The target is the hydrogenase maturation nickel metallochaperone HypA from an unclassified Gemmatimonadota bacterium.

Target sequence: MHELSIALEISRLAEERLGRGGLQDLVTVGLEVGNDSGVEAHNLQFCLEALLAPPFRARPLMQLVEGDALRITFLEVDDEHSDDRAA

Starting minibinder: PLIRIDAFEPIAPIAGKLSPDARKADRMLEVILAETSLSSDEAQMIIIEYFKEQLITGEEDGDDIEFVLREAKRAQ

Predicted starting complex, target first:
């Protein structure tokens, strides 16, 4: 099953960019998924929703496009706990 | 506050370029489906929970496939 492997890759890429423990602050994973990418978008969404469900608090946000694109377009993180705790 | 991070490279569709965990997950799914009565969705959930725990704790386990197969056999 290729969608599960892609979902794990996306999660690892996000962790690499955010640093150890950074997935705890993740709220959105933006994705571009092409209709010729070889990836079923709804299966990928299921895997990502399961991976990013509690105790994580993120959701995938997929943009379906023409072509073979498959990429993270953005990560959105909320670091309110670091700022708010300083008060 | 919300911060947006971008500028990611495309994900290569070539299996050899995926992370070791991604390749291992494909192997786990193959083994669970071959050796248990679980559906693909059930097997995927076991694998997802295993890797999610690794992402939470940062721990690595050398016997990953044997561990998830044992969990799958308990679930069937």
């Amino acid at each position: 099953m290729h969608e599960l492997s892609i979902a794990l890759e996306i999660s690892r890429l996000a962790e690499e960019r955010l640093g150890r423990g950074g997935l705890q602050d993740l709220v959105t994973v933006g994705l571009e998924v092409g209709n010729d990418s070889g990836v079923e978008a709804h299966n990928l969404q299921f895997c990502l929703e399961a991976l990013l469900a509690p105790p994580f608090r993120a959701r995938p946000l997929m943009q379906l496009v023409e072509g073979d694109a498959l990429r993270i377009t953005f990560l959105e993180v909320d670091d309110e706990h670091s700022d708010d705790r300083a008060a | 506050p919300l911060i947006r991070i971008d500028a990611f490279e495309p994900i290569a569709p070539i299996a050899g370029k995926l992370s070791p965990d991604a390749r291992k997950a494909d192997r786990m799914l193959e083994v669970i489906l071959a050796e248990t009565s679980l559906s693909s969705d059930e097997a995927q959930m076991i694998i997802i929970e295993y890797f999610k725990e690794q992402l939470i704790t940062g721990e690595e386990d050398g016997d990953d496939i044997e561990f998830v197969l044992r969990e799958a056999k308990r679930a069937q």

All structures and binding outcomes here come from computation, and none has been measured.

## Mutant 1: position 10

The starting design is the baseline, and the mutation is P to R at position 10, where the binder's loop grazes target L70 and R71. This is predicted to impair binding. The arginine only brushes those residues and target D68, so the loop may give up proline's rigidity for little return.

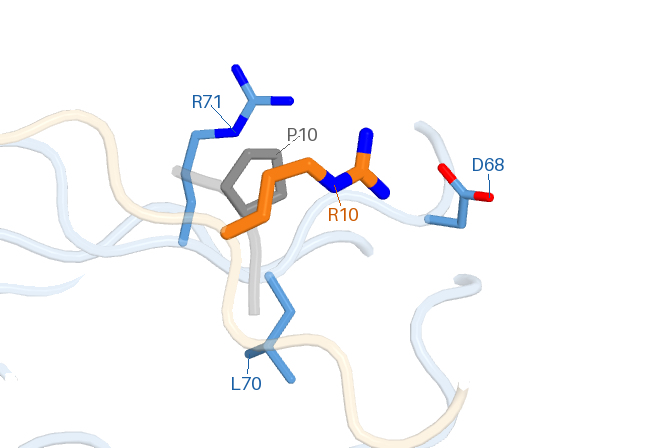
P to R at position 10 near target D68, L70 and R71, with the old side chain gray, the new one orange and target residues blue. These views use one predicted model apiece and draw its polar contacts as dashes; the text counts only contacts that most of the models share.

## Mutant 2: position 9

Next door, E to L at position 9 replaces a glutamate that lightly touches target R71. The mutant underperforms in silico. Leucine meets target I72 and forms a backbone hydrogen bond with it, but binder R4 loses its salt bridge to target E76, and binder I5 and D6 leave target R17. These losses may outweigh the gain.

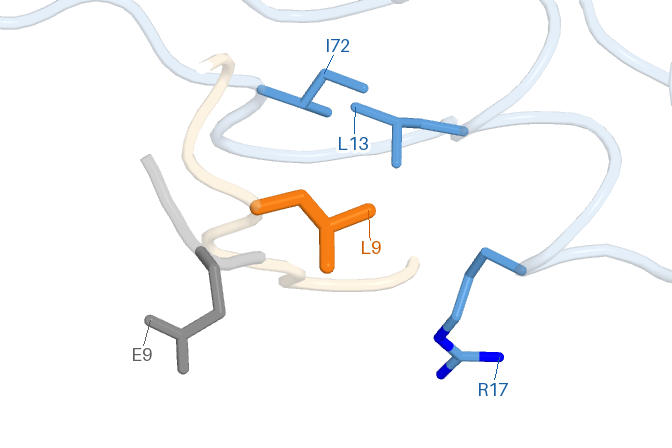
E to L at position 9, with target L13, R17 and I72.

## Mutant 3: positions 10, 44 and 52

P to R at position 10 joins two mutations in the binder's second helix: Q to I at position 44 and K to T at position 52. The glutamine touches target L4. The lysine lies against target L51 and F56 and hydrogen-bonds to the backbone of A50, A53 and P54.

The combination is expected to hurt badly. Isoleucine adds contact with target M1, but threonine loses the lysine's hydrogen bonds, a plausible cause that is not isolated here.

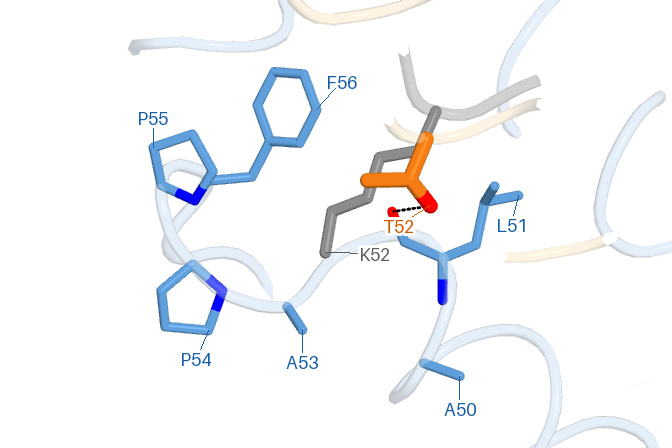
K to T at position 52, with target A50, L51 and A53 through F56.

## Mutant 4: positions 2, 8 and 11

The mutations are L to I at position 2, F to D at position 8 and I to S at position 11. On the target, the strand leucine touches E76 and D78, and the phenylalanine R17, I72 and L75. The isoleucine nestles among target I10, L13, L70 and R71, with a backbone hydrogen bond to L70.

Predicted binding is weaker. Position 2 still meets the target, but aspartate finds no lasting partner and serine only skims target R71. Lost hydrophobic packing in the loop is a likely cost.

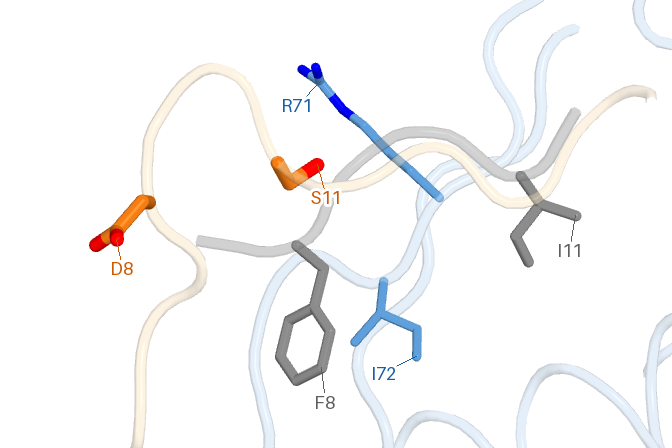
I to S at position 11 and F to D at position 8 near target R71 and I72, with the old binder overlaid on the new pose.

## Mutant 5: position 11

I to T at position 11 changes only the residue that sits among target I10, L13, L70 and R71. It is predicted to impair binding. Threonine just grazes target E9 and L70, and the backbone bond disappears. Though branched like isoleucine, it is probably too small and polar for this site.

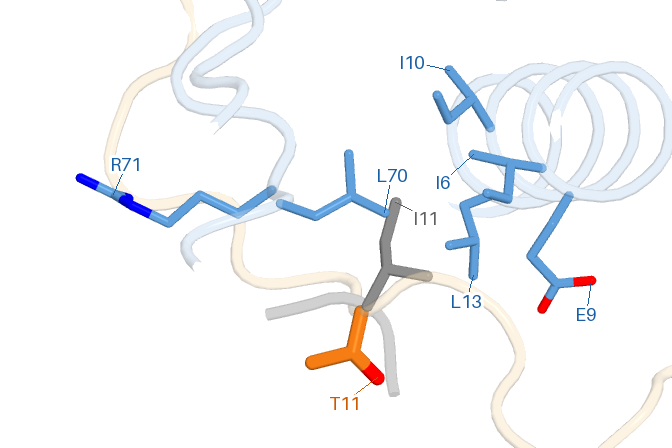
I to T at position 11, with target I6, E9, I10, L13, L70 and R71.

## Mutant 6: positions 2, 44 and 52

This mutant combines L to V at position 2, Q to Y at position 44 and K to M at position 52. The old residues contact target E76 and D78, L4, and the A50 to F56 stretch, respectively.

It underperforms by a wide margin in silico. Valine keeps its partners and tyrosine adds target F46 and C47, but methionine retains only L51. It has no amino group to bond with backbone carbonyls, which again suggests a role for lysine, although position 44 changes in both tests.

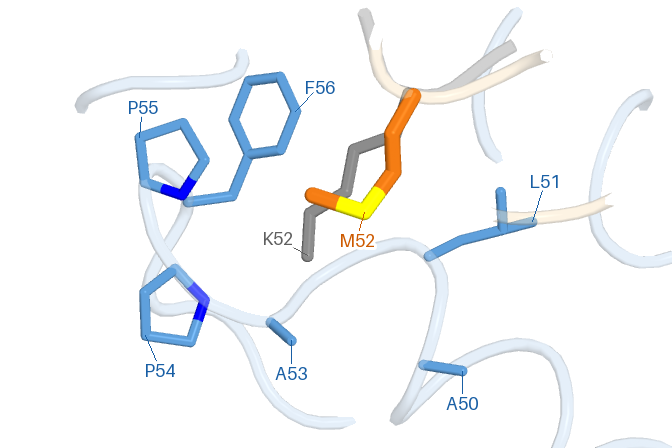
K to M at position 52, with target A50, L51 and A53 through F56.

## Mutant 7: positions 6, 8 and 25

Here the binder takes D to W at position 6, F to Y at position 8 and A to S at position 25. The aspartate makes a backbone hydrogen bond to target R17, the phenylalanine touches target R17, I72 and L75, and the helical alanine meets target L4.

Together they are expected to hurt. Serine keeps L4, while tryptophan moves to target F74 and tyrosine to R71 and T73. Leaving R17 may contribute, but no single mutation can be blamed.

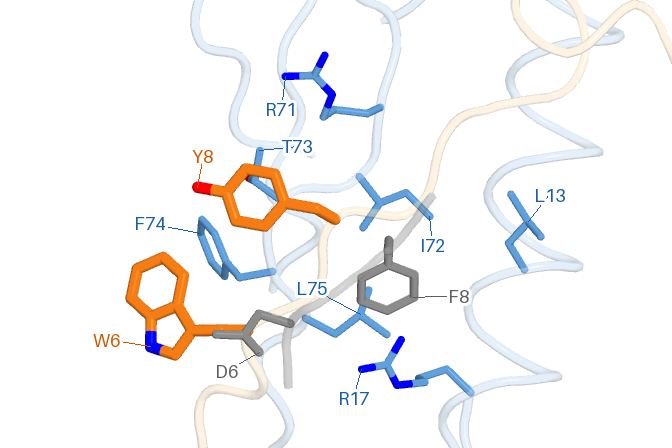
F to Y at position 8 and D to W at position 6, with target L13, R17 and R71 through L75.

## Mutant 8: position 55

L to M at position 55 alters a second-helix residue resting against target R12, L23 and F56. Predicted binding is essentially unchanged. Methionine keeps only F56, suggesting that the other contacts are dispensable. The leucine stays in the baseline.

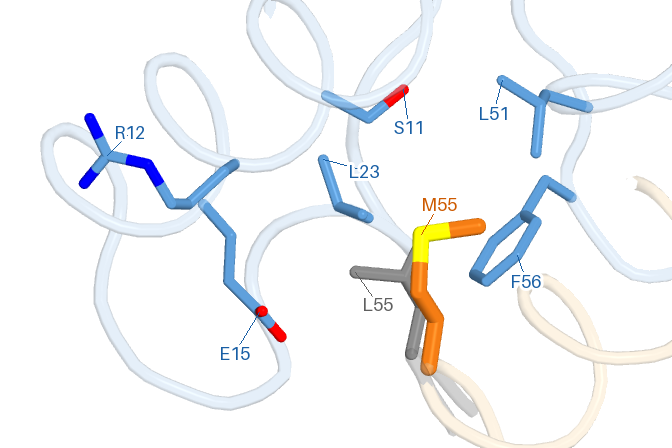
L to M at position 55, with target S11, R12, E15, L23, L51 and F56.

## Mutant 9: position 4

R to Y at position 4 replaces a strand residue that touches target F74 and forms a salt bridge with E76. The mutant underperforms in silico. Tyrosine keeps both partners and hydrogen-bonds to E76, but a neutral ring probably suits this acidic neighbor less well. Binder D6 and A7 also lose their bonds to target R17.

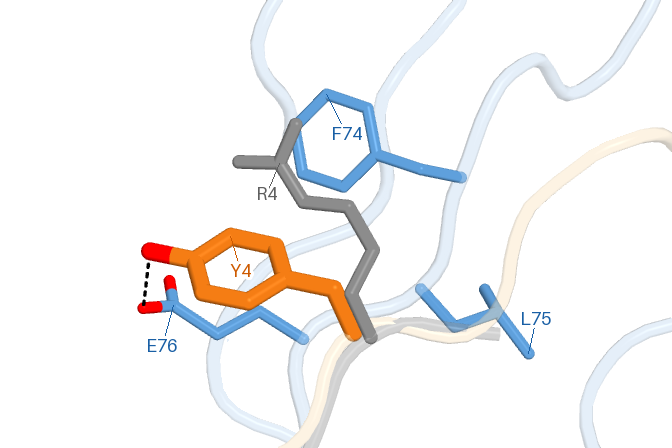
R to Y at position 4, with target F74, L75 and E76.

## Mutant 10: position 2

L to G at position 2 removes the side chain lying across target E76 and D78. This is expected to hurt. Glycine hardly reaches target E76 and V77, and its flexibility may loosen the pairing of the binder's strand with the target's.

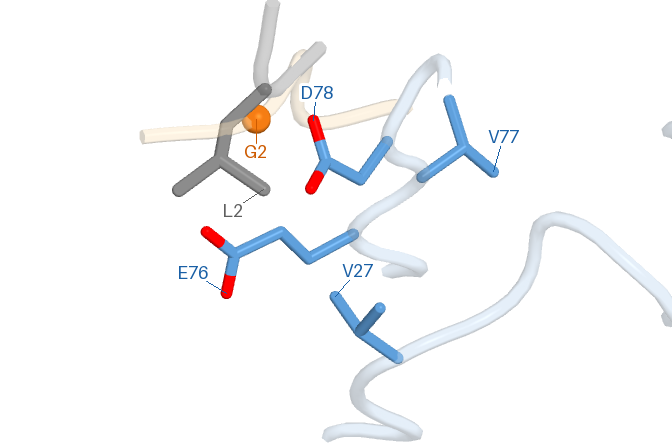
L to G at position 2, with target V27, E76, V77 and D78.

## Mutant 11: positions 8, 29 and 56

The mutations are F to L at position 8, L to P at position 29 and I to A at position 56. The old residues touch target R17, I72 and L75; M1; and P55 and F56, respectively.

The set is predicted to impair binding severely. Leucine only brushes target R71 through T73, proline has no stable contact, and alanine keeps just F56. Proline may also distort the binder's first helix, though the effects cannot be separated.

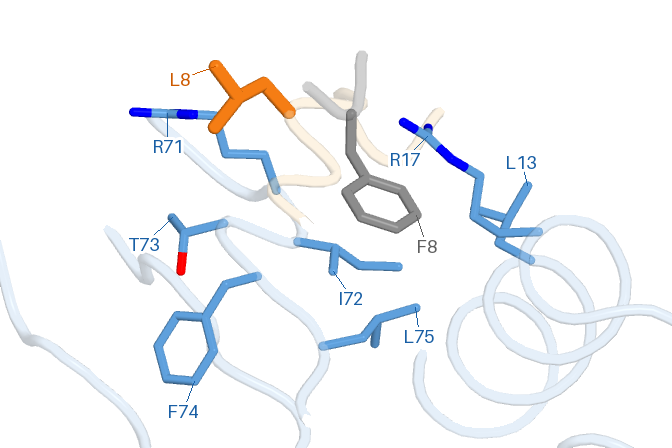
F to L at position 8, with target L13, R17 and R71 through L75.

## Mutant 12: position 9

E to Q at position 9 neutralizes the glutamate that grazes target R71. It underperforms in silico. Glutamine gains target L13 and a backbone bond to I72, but, as with leucine, the salt bridge from binder R4 to target E76 disappears. The cost may lie in rearrangement of this particular loop and strand.

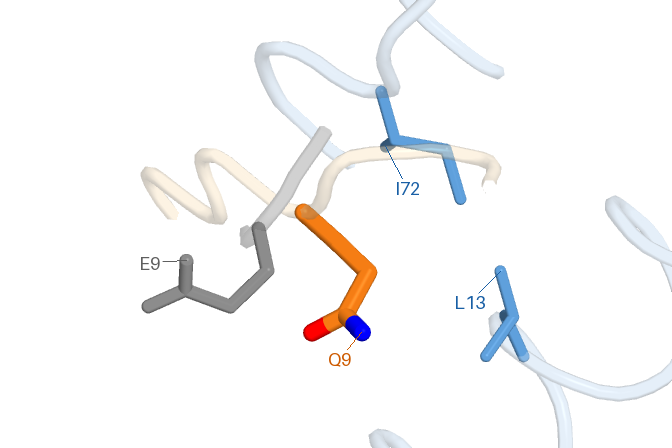
E to Q at position 9, with target L13 and I72.

## Mutant 13: positions 7, 8 and 29

A to E at position 7 accompanies F to Y at position 8 and L to I at position 29. The alanine's backbone bonds to target R17, the phenylalanine touches target R17, I72 and L75, and the leucine meets target M1.

These mutations are expected to hurt. Glutamate gains a salt bridge to R17 and a backbone bond to target T73, but the other new residues make only glancing contact, which may outweigh those gains.

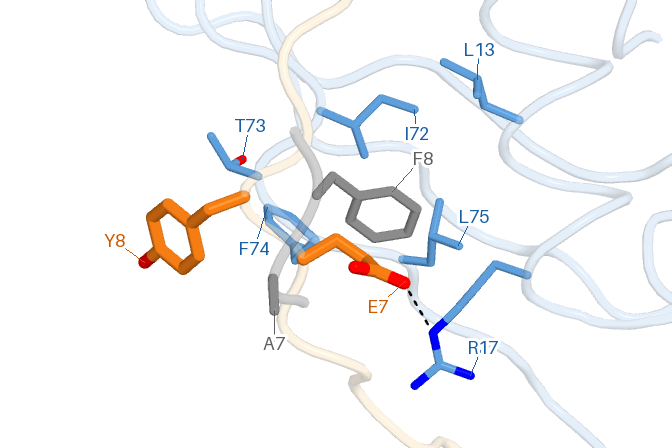
F to Y at position 8 and A to E at position 7, with target L13, R17 and I72 through L75.

## Mutant 14: positions 8, 10 and 15

All these mutations fall in the binder's loop: F to N at position 8, P to R at position 10 and A to I at position 15. The phenylalanine touches target R17, I72 and L75, the proline skims target L70 and R71, and the alanine has no regular partner.

The mutant outperforms the baseline in silico and replaces it. Asparagine hydrogen-bonds to target R71 and pairs backbones with I72, while isoleucine reaches target H2. Arginine sits near the like-charged R71. The new bonds may extend the strand pairing, but credit belongs to the whole set.

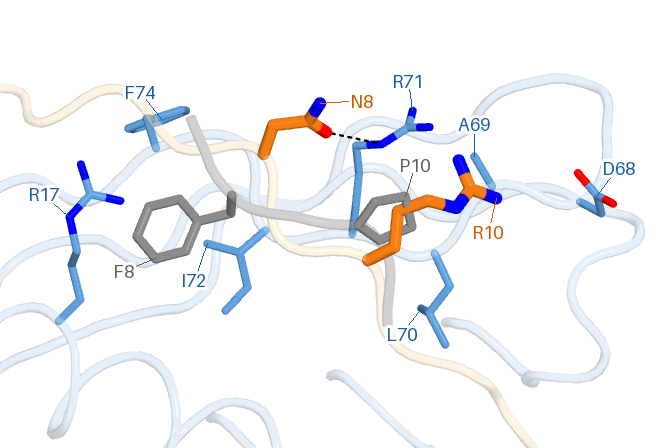
F to N at position 8 and P to R at position 10, with target R17, D68 through I72, and F74.

## Mutant 15: position 9

E to L at position 9 returns on the new baseline, where the glutamate touches target L13 and I72 and bonds to the I72 backbone. The effect is predicted to be neutral, and the glutamate stays. Leucine preserves both interactions with I72, perhaps because the loop already adopts this arrangement.

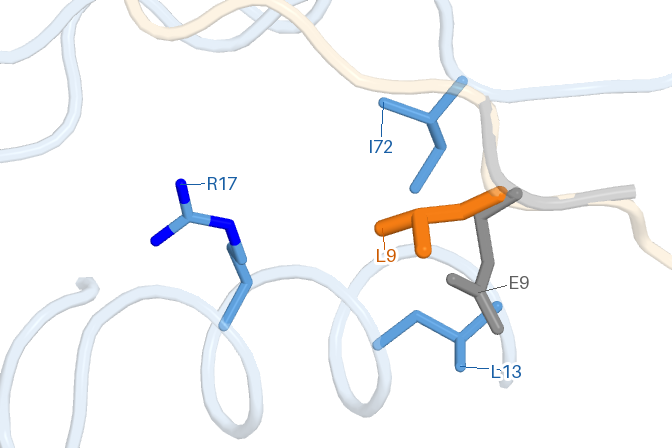
E to L at position 9, with target L13, R17 and I72.

## Mutant 16: position 55

L to M at position 55 again replaces the leucine against target R12, L23 and F56. It is predicted to improve binding and joins the baseline. Methionine now reaches target L51 as well as F56, a contact absent in mutant 8. Its flexible chain may fit this hydrophobic patch better alongside the altered loop.

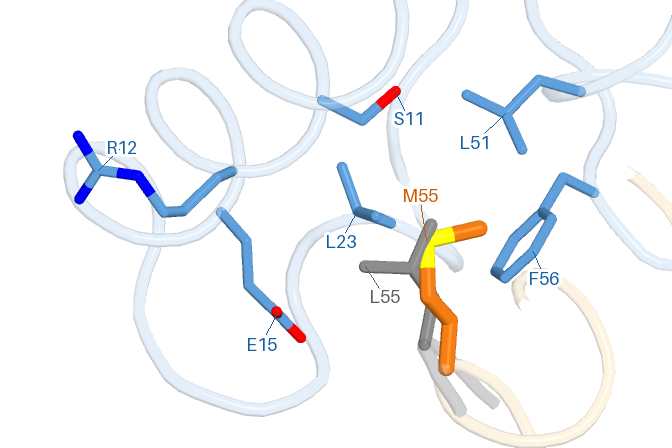
L to M at position 55, with target S11, R12, E15, L23, L51 and F56.

## Mutant 17: position 11

I to T at position 11 now replaces an isoleucine contacting target E9, I10, L13, L70 and R71. The mutation is expected to hurt greatly. Threonine moves to target R17, and binder I14 takes over the backbone bond to L70, suggesting that the loop slips without its hydrophobic anchor.

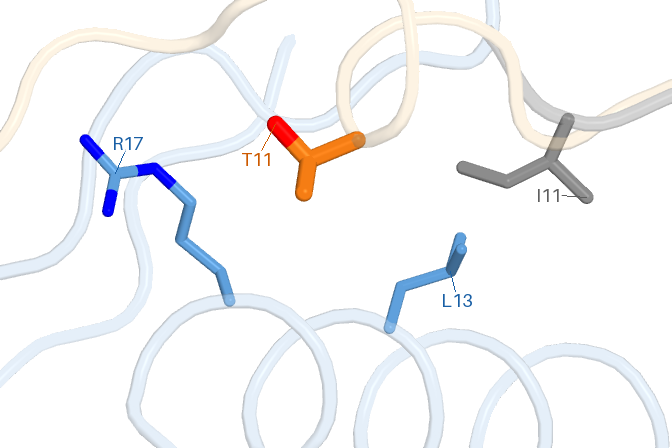
I to T at position 11 near target L13 and R17, with the old binder overlaid on the new pose.

## Mutant 18: positions 2, 9 and 11

This mutant carries L to I at position 2, E to L at position 9 and I to T at position 11. The leucine touches target D78, the glutamate engages target R17 and I72, and the isoleucine fills its site beside target L70.

It falls far below the baseline in silico. Position 2 adds target E76, position 9 loses its salt bridge to R17, and threonine holds only L70. Given mutants 5 and 17, threonine is the likeliest cause.

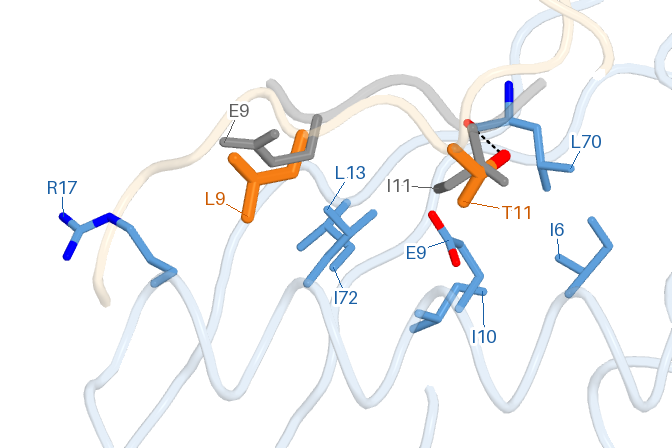
I to T at position 11 and E to L at position 9, with target I6, E9, I10, L13, R17, L70 and I72.

## What the target wants

The best design is mutant 16, carrying N8, R10, I15 and M55. It is predicted to bind far better than the start, with a confidently modelled interface.

Final sequence: PLIRIDANERIAPIIGKLSPDARKADRMLEVILAETSLSSDEAQMIIIEYFKEQMITGEEDGDDIEFVLREAKRAQ

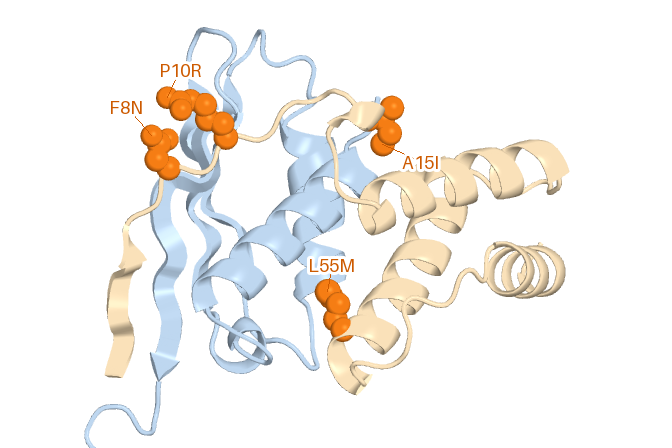
The final complex, with the target pale blue, the binder pale orange and side chains that differ from the start as orange spheres.

The predictions favor a binder strand paired with target L75, V77 and D79, with leucine over glycine at position 2 and arginine over tyrosine at position 4. In the loop, the clearest preference is for hydrophobic I11 against target I10, L13 and L70. Binder N8, R10 and I15 are favored as a set, and with them position 9 accepts glutamate or leucine.

On the second helix, the predictions favor hydrophobic M55 against target L51 and F56, and probably K52 for its hydrogen bonds to the target backbone. They argue against small polar residues at position 11 and, less directly, against replacing Q44 and K52 together or placing proline in the first helix.